# Reading a nanobody interface on a DUF6711 protein

The surface this nanobody covers combines a helical face, nearby strands and a loop of its target, a DUF6711 family protein from Paenibacillus. Nothing here is tested at the bench: structures and binding effects alike are computed.

Target: MISINGNTLPSPTTYKVSIQDLSKGERNVNGLLLLERIATKRKIDLGWKMLTQAQFATILTLVSAVFFEVEYQDPQAGRKTGTFYAGDRTAPALFYTNGVVQYSEVSFSIIER

Starting nanobody: QVQLQESGGGLVQPGGSLRLSCAASGDIFRILFAGWYRQAPGHQRELVAVKDIYGREVYTESVKGRFTISRDNARKMVYLQMNSLKPEDTAVYYCNAIVPERRGGRLQPGDYWGQGTQVTVSS

Predicted starting complex, target first:
């Protein structure tokens, strides 16, 4: 589904790829917007209903570097790779059952460099 | 490599207190999960407390309200404050840390354990 540095992540229950255009713009003397597309970047929002401690540790380890290589399914280009960094993270709920620490509603985003 | 060393165990009377320390050394970028486990003779190792990277804590039911896990990230230390100790708390206590590591070119979580420290609660 999605992998980071060659490591397949647990299958997310939320998977959203956003396509973000970076543009430079100004208006000329007649008020017309002059717009130049500088780059098109991806943002991937990932969510899991439930993860074990081992699964969550794996995810945290894979995103611990400033930048990392991601292979994913892109709505425009199909299977694609790119260099990403971790964005905003939501702190998941933590609970303990049957001798196992678990995390619910884990989510975070990764953003193309 | 990462090494964990526990200290602070000993003999204590029921109702007493002990503070266990765990010193982490080696090439440690960050500790993702820090924990204390214990094992009494004839029993399986059980979780006592875990503290995650967000600072949230989990305790086994029998120690809630009596034990507190804490950590000092700058000094790479993990602590377990044990109050109101009971004879059933008698066990070897193990420090656990999960730390990112690179092995064979792959970045993966490393699961490290200390050698254990004996806690004995008896009159």
């Amino acid at each position: 589904m999605i992998s980071i540095n060659g490591n397949t992540l647990p299958s997310p229950t939320t998977y959203k790829v956003s396509i973000q255009d970076l543009s430079k713009g100004e208006r000329n003397v007649n008020g017309l917007l002059l717009l130049e597309r500088i780059a098109t970047k991806r943002k991937i929002d990932l969510g899991w209903k439930m993860l074990t401690q081992a699964q969550f540790a794996t995810i945290l380890t894979l995103v611990s570097a400033v930048f990392f290589e991601v292979e994913y399914q892109d709505p425009q280009a199909g299977r694609k790779t790119g260099t990403f960094y971790a964005g905003d993270r939501t702190a998941p709920a933590l609970f303990y059952t049957n001798g196992v620490v678990q995390y619910s509603e884990v989510s975070f985003s990764i953003i193309e460099r | 490599q990462v090494q964990l060393q526990e200290s602070g165990g000993g003999l204590v009377q029921p109702g007493g207190s002990l503070r266990l320390s765990c010193a982490a050394s080696g090439d440690i970028f960050r500790i993702l999960f820090a924990g204390w486990y214990r094992q009494a003779p004839g029993h399986q190792r059980e979780l006592v407390a875990v503290k995650d990277i967000y600072g949230r804590e989990v305790y086994t039911e029998s120690v809630k309200g009596r034990f507190t896990i804490s950590r000092d990230n700058a000094r790479k230390m993990v602590y377990l404050q044990m109050n109101s100790l009971k004879p059933e708390d008698t066990a070897v206590y193990y420090c656990n840390a999960i730390v990112p590591e690179r092995r064979g070119g792959r970045l993966q979580p490393g699961d490290y354990w200390g050698q254990g420290t004996q806690v004995t609660v008896s009159s």

Numbering is sequential along each chain, not an antibody scheme. Mutated residues belong to the binder, and the residues they touch belong to the target. Each design modifies the running best, initially the starting nanobody.

## CDR1 and the helical face

Q: Phe33 in CDR1 packs against Gln53, Phe56, Ala57, Leu60 and Tyr103; Tyr54 in CDR2 meets Phe56, Ala91 and Pro92. Is Phe33Tyr + Tyr54Leu predicted to raise binding?

A: No, predicted binding falls sharply. No reliable pose emerges, so contacts cannot explain the loss.

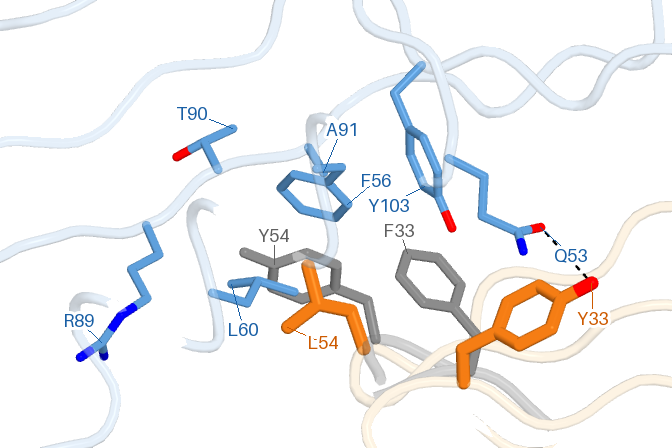
Phe33Tyr + Tyr54Leu near target Phe56, Ala91 and Tyr103, with old side chains gray, new ones orange and target residues blue. In every panel, a dashed line is a polar contact in that particular model; the discussion ignores those that don't recur across predictions.

Q: Leu32 rests on helical Leu60 and Thr61, beside Phe33. If we make Leu32Ile + Phe33Met + Tyr54Thr, do we lose predicted affinity?

A: Yes, it falls. Ile32 keeps both partners, but Met33 loses Leu60, Thr54 has no stable contact, and binder Asp52 releases Tyr103. Removing the rings probably leaves hydrophobic surface uncovered.

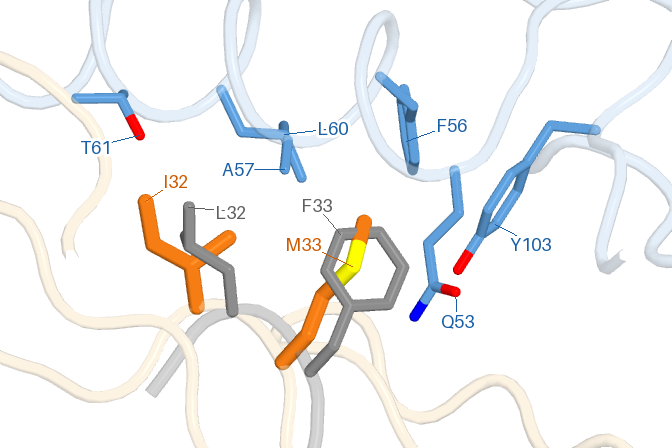
Phe33Met + Leu32Ile near target Phe56, Leu60 and Thr61.

Q: Arg106 in CDR3 hydrogen-bonds to Asn7. How would you describe the predicted impact of Leu32Ile + Phe33Arg + Arg106Trp?

A: Strongly negative, most likely. The pose is uncertain; a charge in Phe33's largely nonpolar site is one plausible cause.

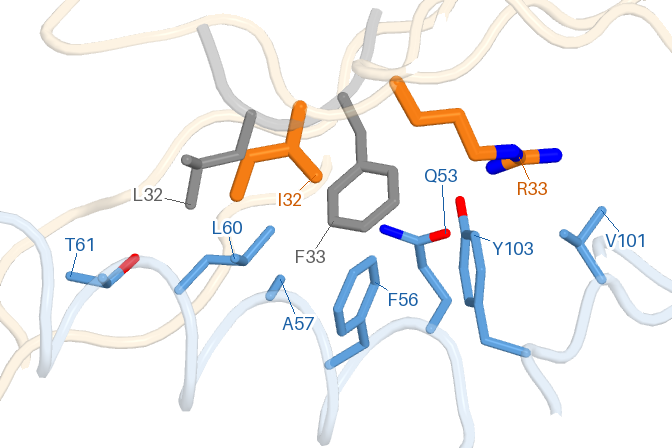
Phe33Arg + Leu32Ile near target Phe56, Leu60 and Tyr103.

Q: Phe33 bridges the helix and Tyr103. Is Phe33Tyr alone expected to bind worse?

A: Yes, worse. Tyr33 hydrogen-bonds to Gln53 but loses its other partners, suggesting the hydroxyl fits poorly. The steeper predicted fall of the earlier pair implicates Tyr54Leu too.

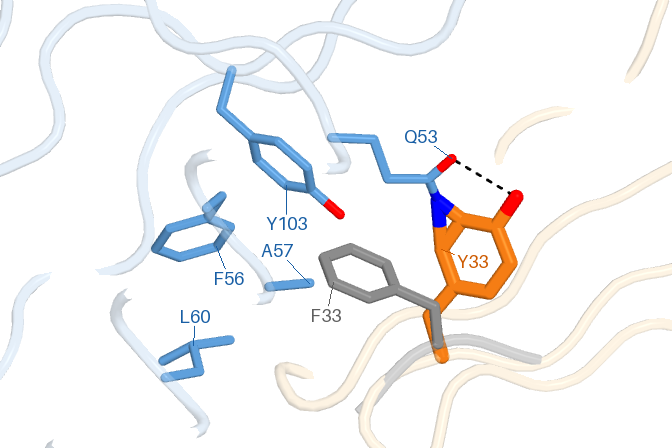
Phe33Tyr near target Gln53, Phe56 and Tyr103.

## The loop and the helix margins

Q: Arg56 in CDR2 hydrogen-bonds to Pro92's backbone and touches Ala93 and Leu94; Tyr59 grazes Tyr96; Leu32 lies on the helix. Does Leu32Asn + Arg56Leu + Tyr59Trp gain or lose predicted affinity?

A: Neither; it is roughly conserved, and the running best stays. Asn32 keeps Leu60, Trp59 remains peripheral, and Leu56 packs against Pro92 and Leu94, perhaps offsetting the lost hydrogen bond.

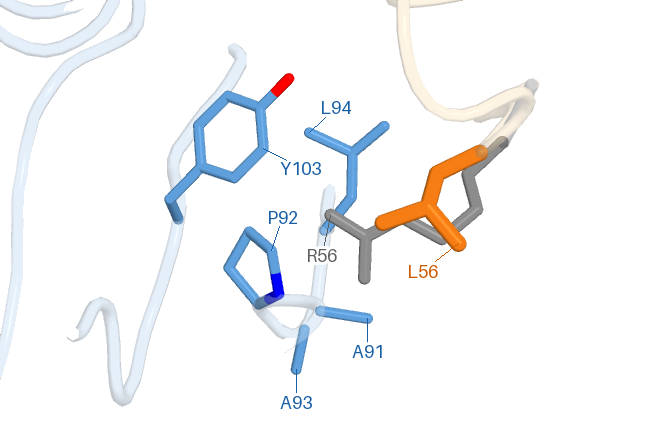
Arg56Leu near target Pro92, Ala93 and Leu94.

Q: Ile98 in CDR3 only brushes Gln53 and Ala57. What is Ile98Met likely to do to binding?

A: Likely enhance it, and this becomes the running best. Met98 packs against Gln53, Ala54 and Ala57, probably because its longer, unbranched chain reaches the helix.

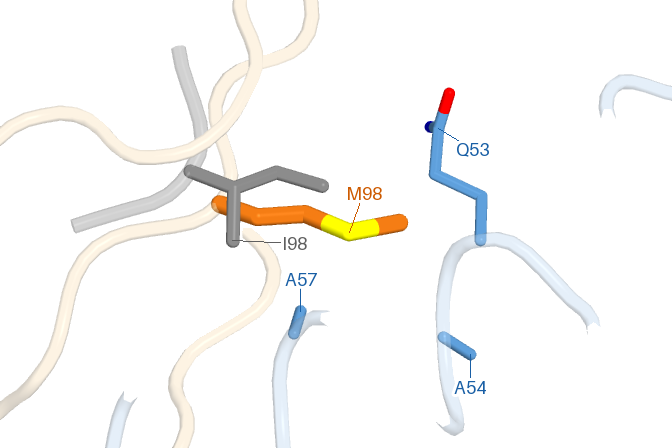
Ile98Met near target Gln53, Ala54 and Ala57.

Q: Arg56 still bonds to Pro92 and touches Leu94, while Arg106 now contacts Asn5. Say whether Arg56Trp + Arg106Ser raises predicted binding.

A: It doesn't; it lowers it. Trp56 bonds to Ala91's backbone instead, Ser106 disengages, and binder Phe33 loses target Phe56. The bulky ring may shift the binder, though either mutation could be responsible.

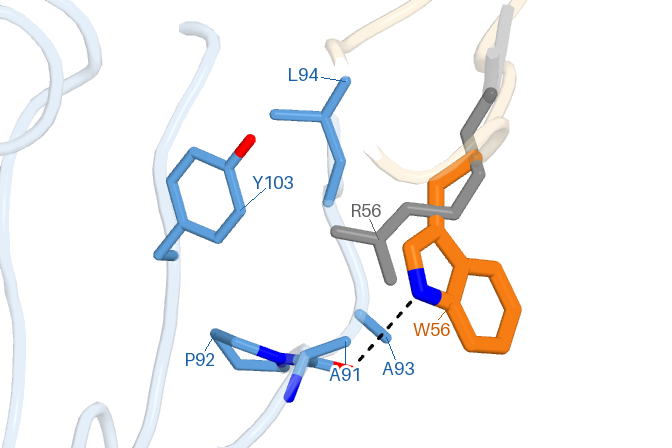
Arg56Trp near target Ala91, Pro92 and Ala93.

Q: Pro109 in CDR3 sits against Thr58 and Thr61, and Arg56 against the loop. Does Arg56Tyr + Pro109Leu cost predicted affinity?

A: Yes, a great deal. With no dependable pose, loop crowding and the loss of proline's rigidity are only guesses.

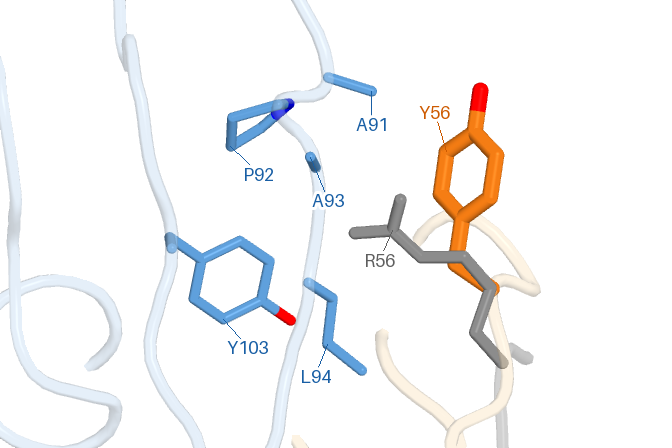
Arg56Tyr near target Ala91, Pro92 and Leu94.

Q: In CDR2, Ile53 hardly reaches Leu60, and Tyr59 skims Tyr96. What impact is expected from Ile53Lys + Tyr59Gln?

A: Negative, most likely. Lys53 packs against Leu60, Gln59 stays peripheral, and binder Phe29 loses Ser64. These small shifts do not clearly explain the decline.

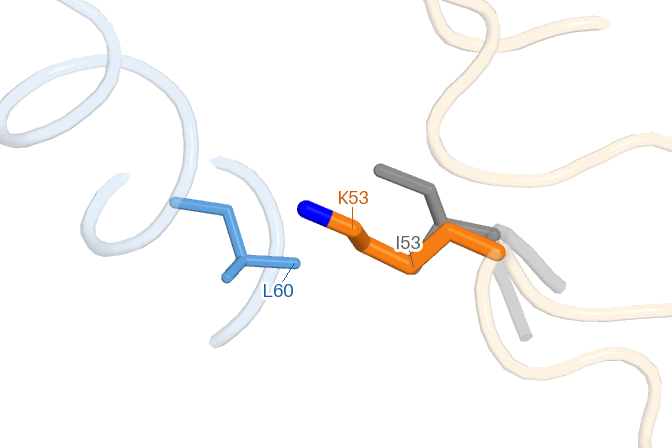
Ile53Lys near target Leu60.

## CDR2, the strands and their neighbors

Q: Val58 in CDR2 covers strand residues Leu94, Tyr96 and Val101, near Arg56 at Pro92. Is Arg56Gln + Val58Leu predicted to bind worse?

A: No, better, and both mutations carry forward. Gln56 keeps the backbone bond and touches Ala91, while Leu58 spans Leu94, Phe95 and Tyr96. Binder framework residue Leu47 gains a backbone hydrogen bond to Tyr96, suggesting closer seating on the strands.

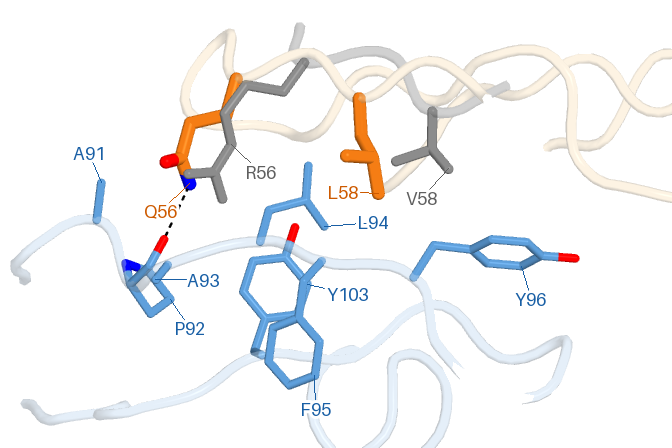
Arg56Gln + Val58Leu near target Pro92, Leu94, Phe95 and Tyr96.

Q: Tyr54 lies against Phe56, Ala91 and Pro92. Explain whether Tyr54Phe gains or loses predicted affinity.

A: Neither, so Tyr54 stays. Phe54 keeps those partners and adds Arg89, implying that the hydroxyl contributes little.

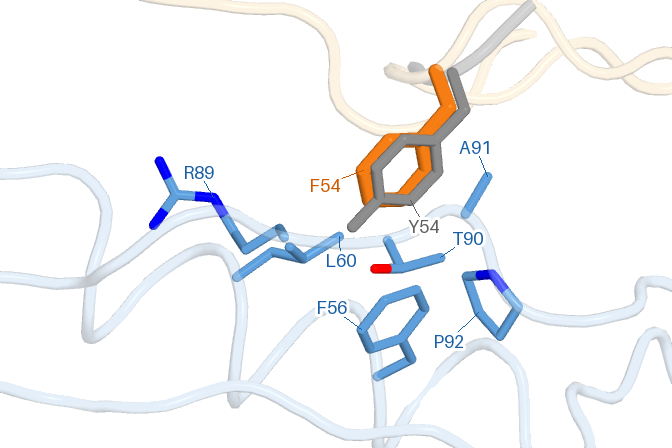
Tyr54Phe near target Phe56, Arg89 and Pro92.

Q: Gln56 touches Ala91 and bonds to Pro92's backbone. What is the reversal Gln56Arg likely to do to binding?

A: Likely diminish it. Arg56 keeps both partners, but binder Asp52 loses its hydrogen bond to Tyr103. Arginine's length or charge may disturb that neighbor; here, glutamine itself matters.

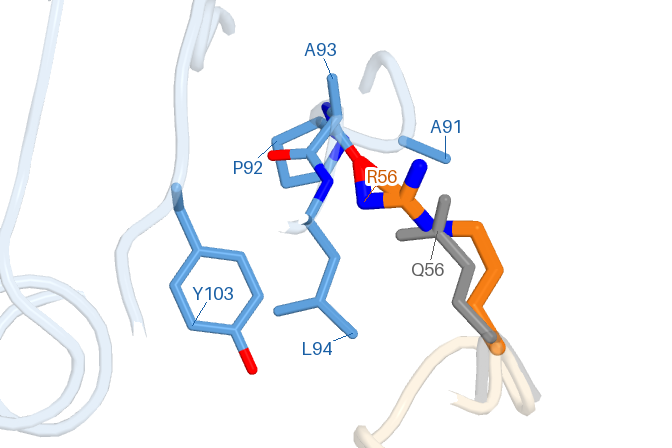
Gln56Arg near target Ala91, Pro92 and Tyr103.

Q: Leu32 now touches Ala57 and Leu60, and Asp52 in CDR2 packs against and hydrogen-bonds to Tyr103. Is Leu32His + Asp52Asn predicted to raise binding?

A: No, it lowers it. His32 bonds to Thr61 but leaves Ala57, while Asn52 keeps its bond without the packing. Added polar contact apparently fails to compensate.

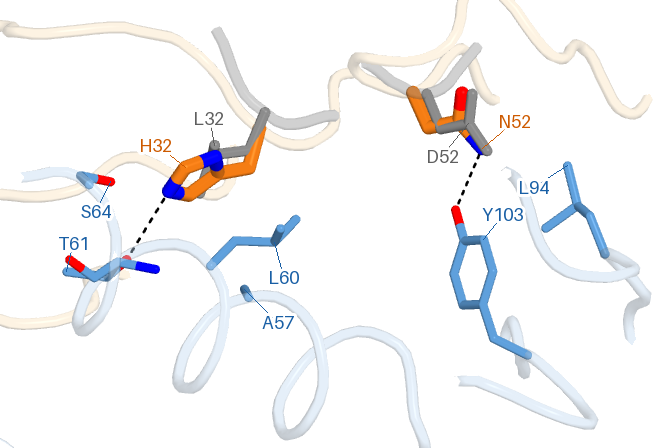
Leu32His + Asp52Asn near target Leu60, Thr61 and Tyr103.

Q: Leu58 covers Leu94, Phe95 and Tyr96, Leu32 the helix, and Tyr54 the loop. With Leu32Met + Tyr54Pro + Leu58Asp, do we lose predicted affinity?

A: Yes, heavily. No trustworthy pose results. Proline removes a ring and constrains the backbone, and aspartate brings charge to a hydrophobic patch; either could hurt.

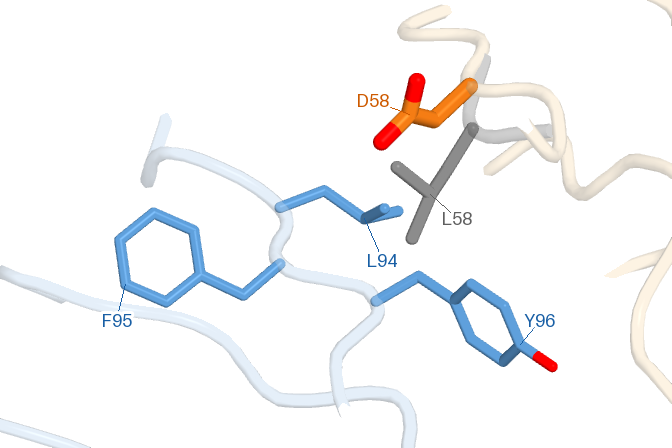
Leu58Asp near target Leu94, Phe95 and Tyr96.

## Between helix, loop and Tyr103

Q: Tyr54 meets Phe56, Ala91 and Pro92; Met98 touches Gln53 and Ala57; Pro100 in CDR3 touches Thr61. How would you describe the predicted impact of Tyr54Trp + Met98Phe + Pro100Gln?

A: Strongly positive, most likely, making this the running best. Trp54 extends to Arg89 and Thr90 and hydrogen-bonds to Arg89's backbone. Phe98 adds Ala54, and Gln100 bonds to Thr61. Broader packing and new bonds plausibly help, but no single mutation can be credited.

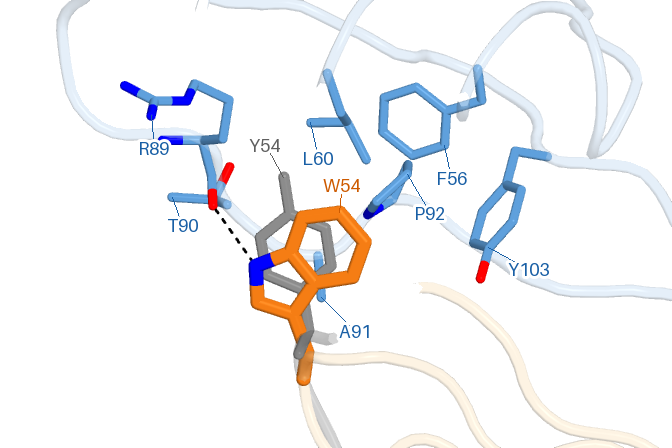
Tyr54Trp near target Phe56, Arg89, Thr90 and Pro92.

Q: Phe33 still spans the helix and Tyr103, and Phe98 covers Gln53, Ala54 and Ala57. Is Phe33Gln + Phe98Leu expected to bind worse?

A: Yes, much worse. Gln33 bonds to Gln53 and Tyr103 but abandons Phe56, Ala57 and Leu60. Leu98 loses Ala54, and binder Trp54 leaves Arg89. Hydrogen bonds seem a poor substitute for this aromatic packing.

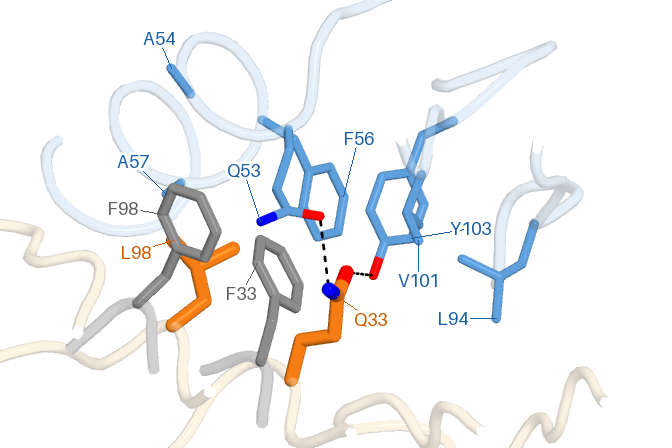
Phe33Gln + Phe98Leu near target Gln53, Ala54, Phe56 and Tyr103.

Q: Asp52 hydrogen-bonds to Tyr103. Does Asp52Ser gain or lose predicted affinity against the running best?

A: It loses affinity. Ser52 still touches Tyr103 but forms no bond, probably being too short to replace the carboxylate.

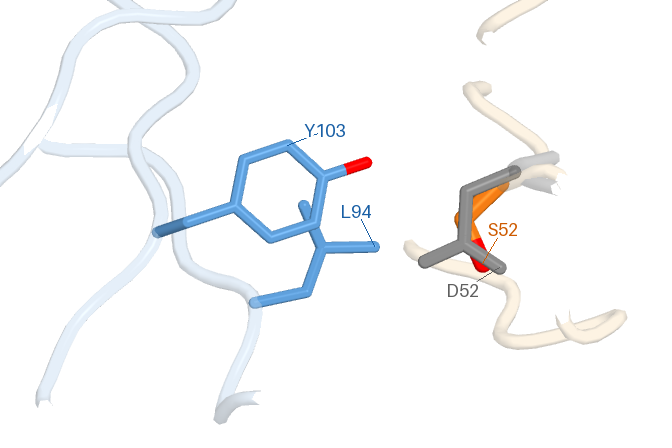
Asp52Ser near target Leu94 and Tyr103.

Q: Phe33 lies on the helix, Leu58 covers Leu94 through Tyr96, and Gln108 in CDR3 grazes Thr61. What is Phe33Ile + Leu58Val + Gln108Leu likely to do to binding?

A: Likely diminish it. Ile33 retains only Gln53 and Tyr103, Val58 loses Phe95, and Leu108 remains marginal. Binder Leu47 and Trp54 lose their backbone bonds, suggesting that the smaller side chains loosen the fit.

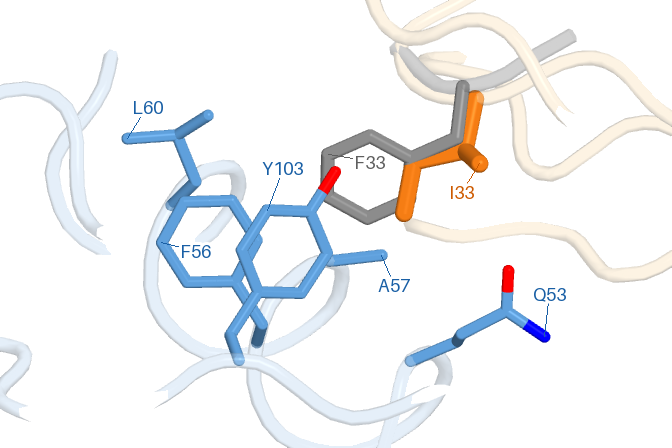
Phe33Ile near target Gln53, Phe56 and Tyr103.

## What this target wants

The best design carries Tyr54Trp + Arg56Gln + Val58Leu + Ile98Phe + Pro100Gln. It is predicted to bind far better than the start, with a confidently modelled interface.

Final nanobody: QVQLQESGGGLVQPGGSLRLSCAASGDIFRILFAGWYRQAPGHQRELVAVKDIWGQELYTESVKGRFTISRDNARKMVYLQMNSLKPEDTAVYYCNAFVQERRGGRLQPGDYWGQGTQVTVSS

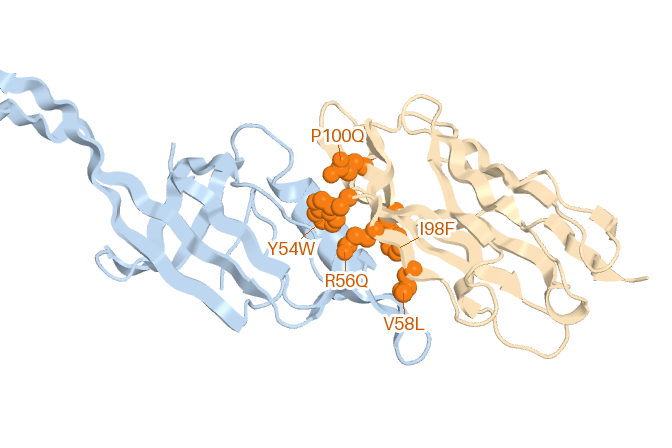
The final complex, with target pale blue, binder pale orange and side chains that differ from the start as orange spheres.

On the target's helix, the predictions favor phenylalanine at binder position 33, a long or aromatic hydrophobic residue at 98, and Gln100 facing Thr61, although Gln100 is never tried alone. Along the loop, they favor an aromatic at 54, with tryptophan in the best design, and neutral Gln56 bonding to Pro92's backbone. On the strands, they favor Leu58 over the hydrophobic patch and Asp52 bonding to Tyr103.

They argue against replacing Phe33, even with tyrosine, and against shortening Asp52. More tentatively, since the evidence comes from combined mutations, they disfavor losing the ring at 54, adding one at 56, or placing a charge at 58.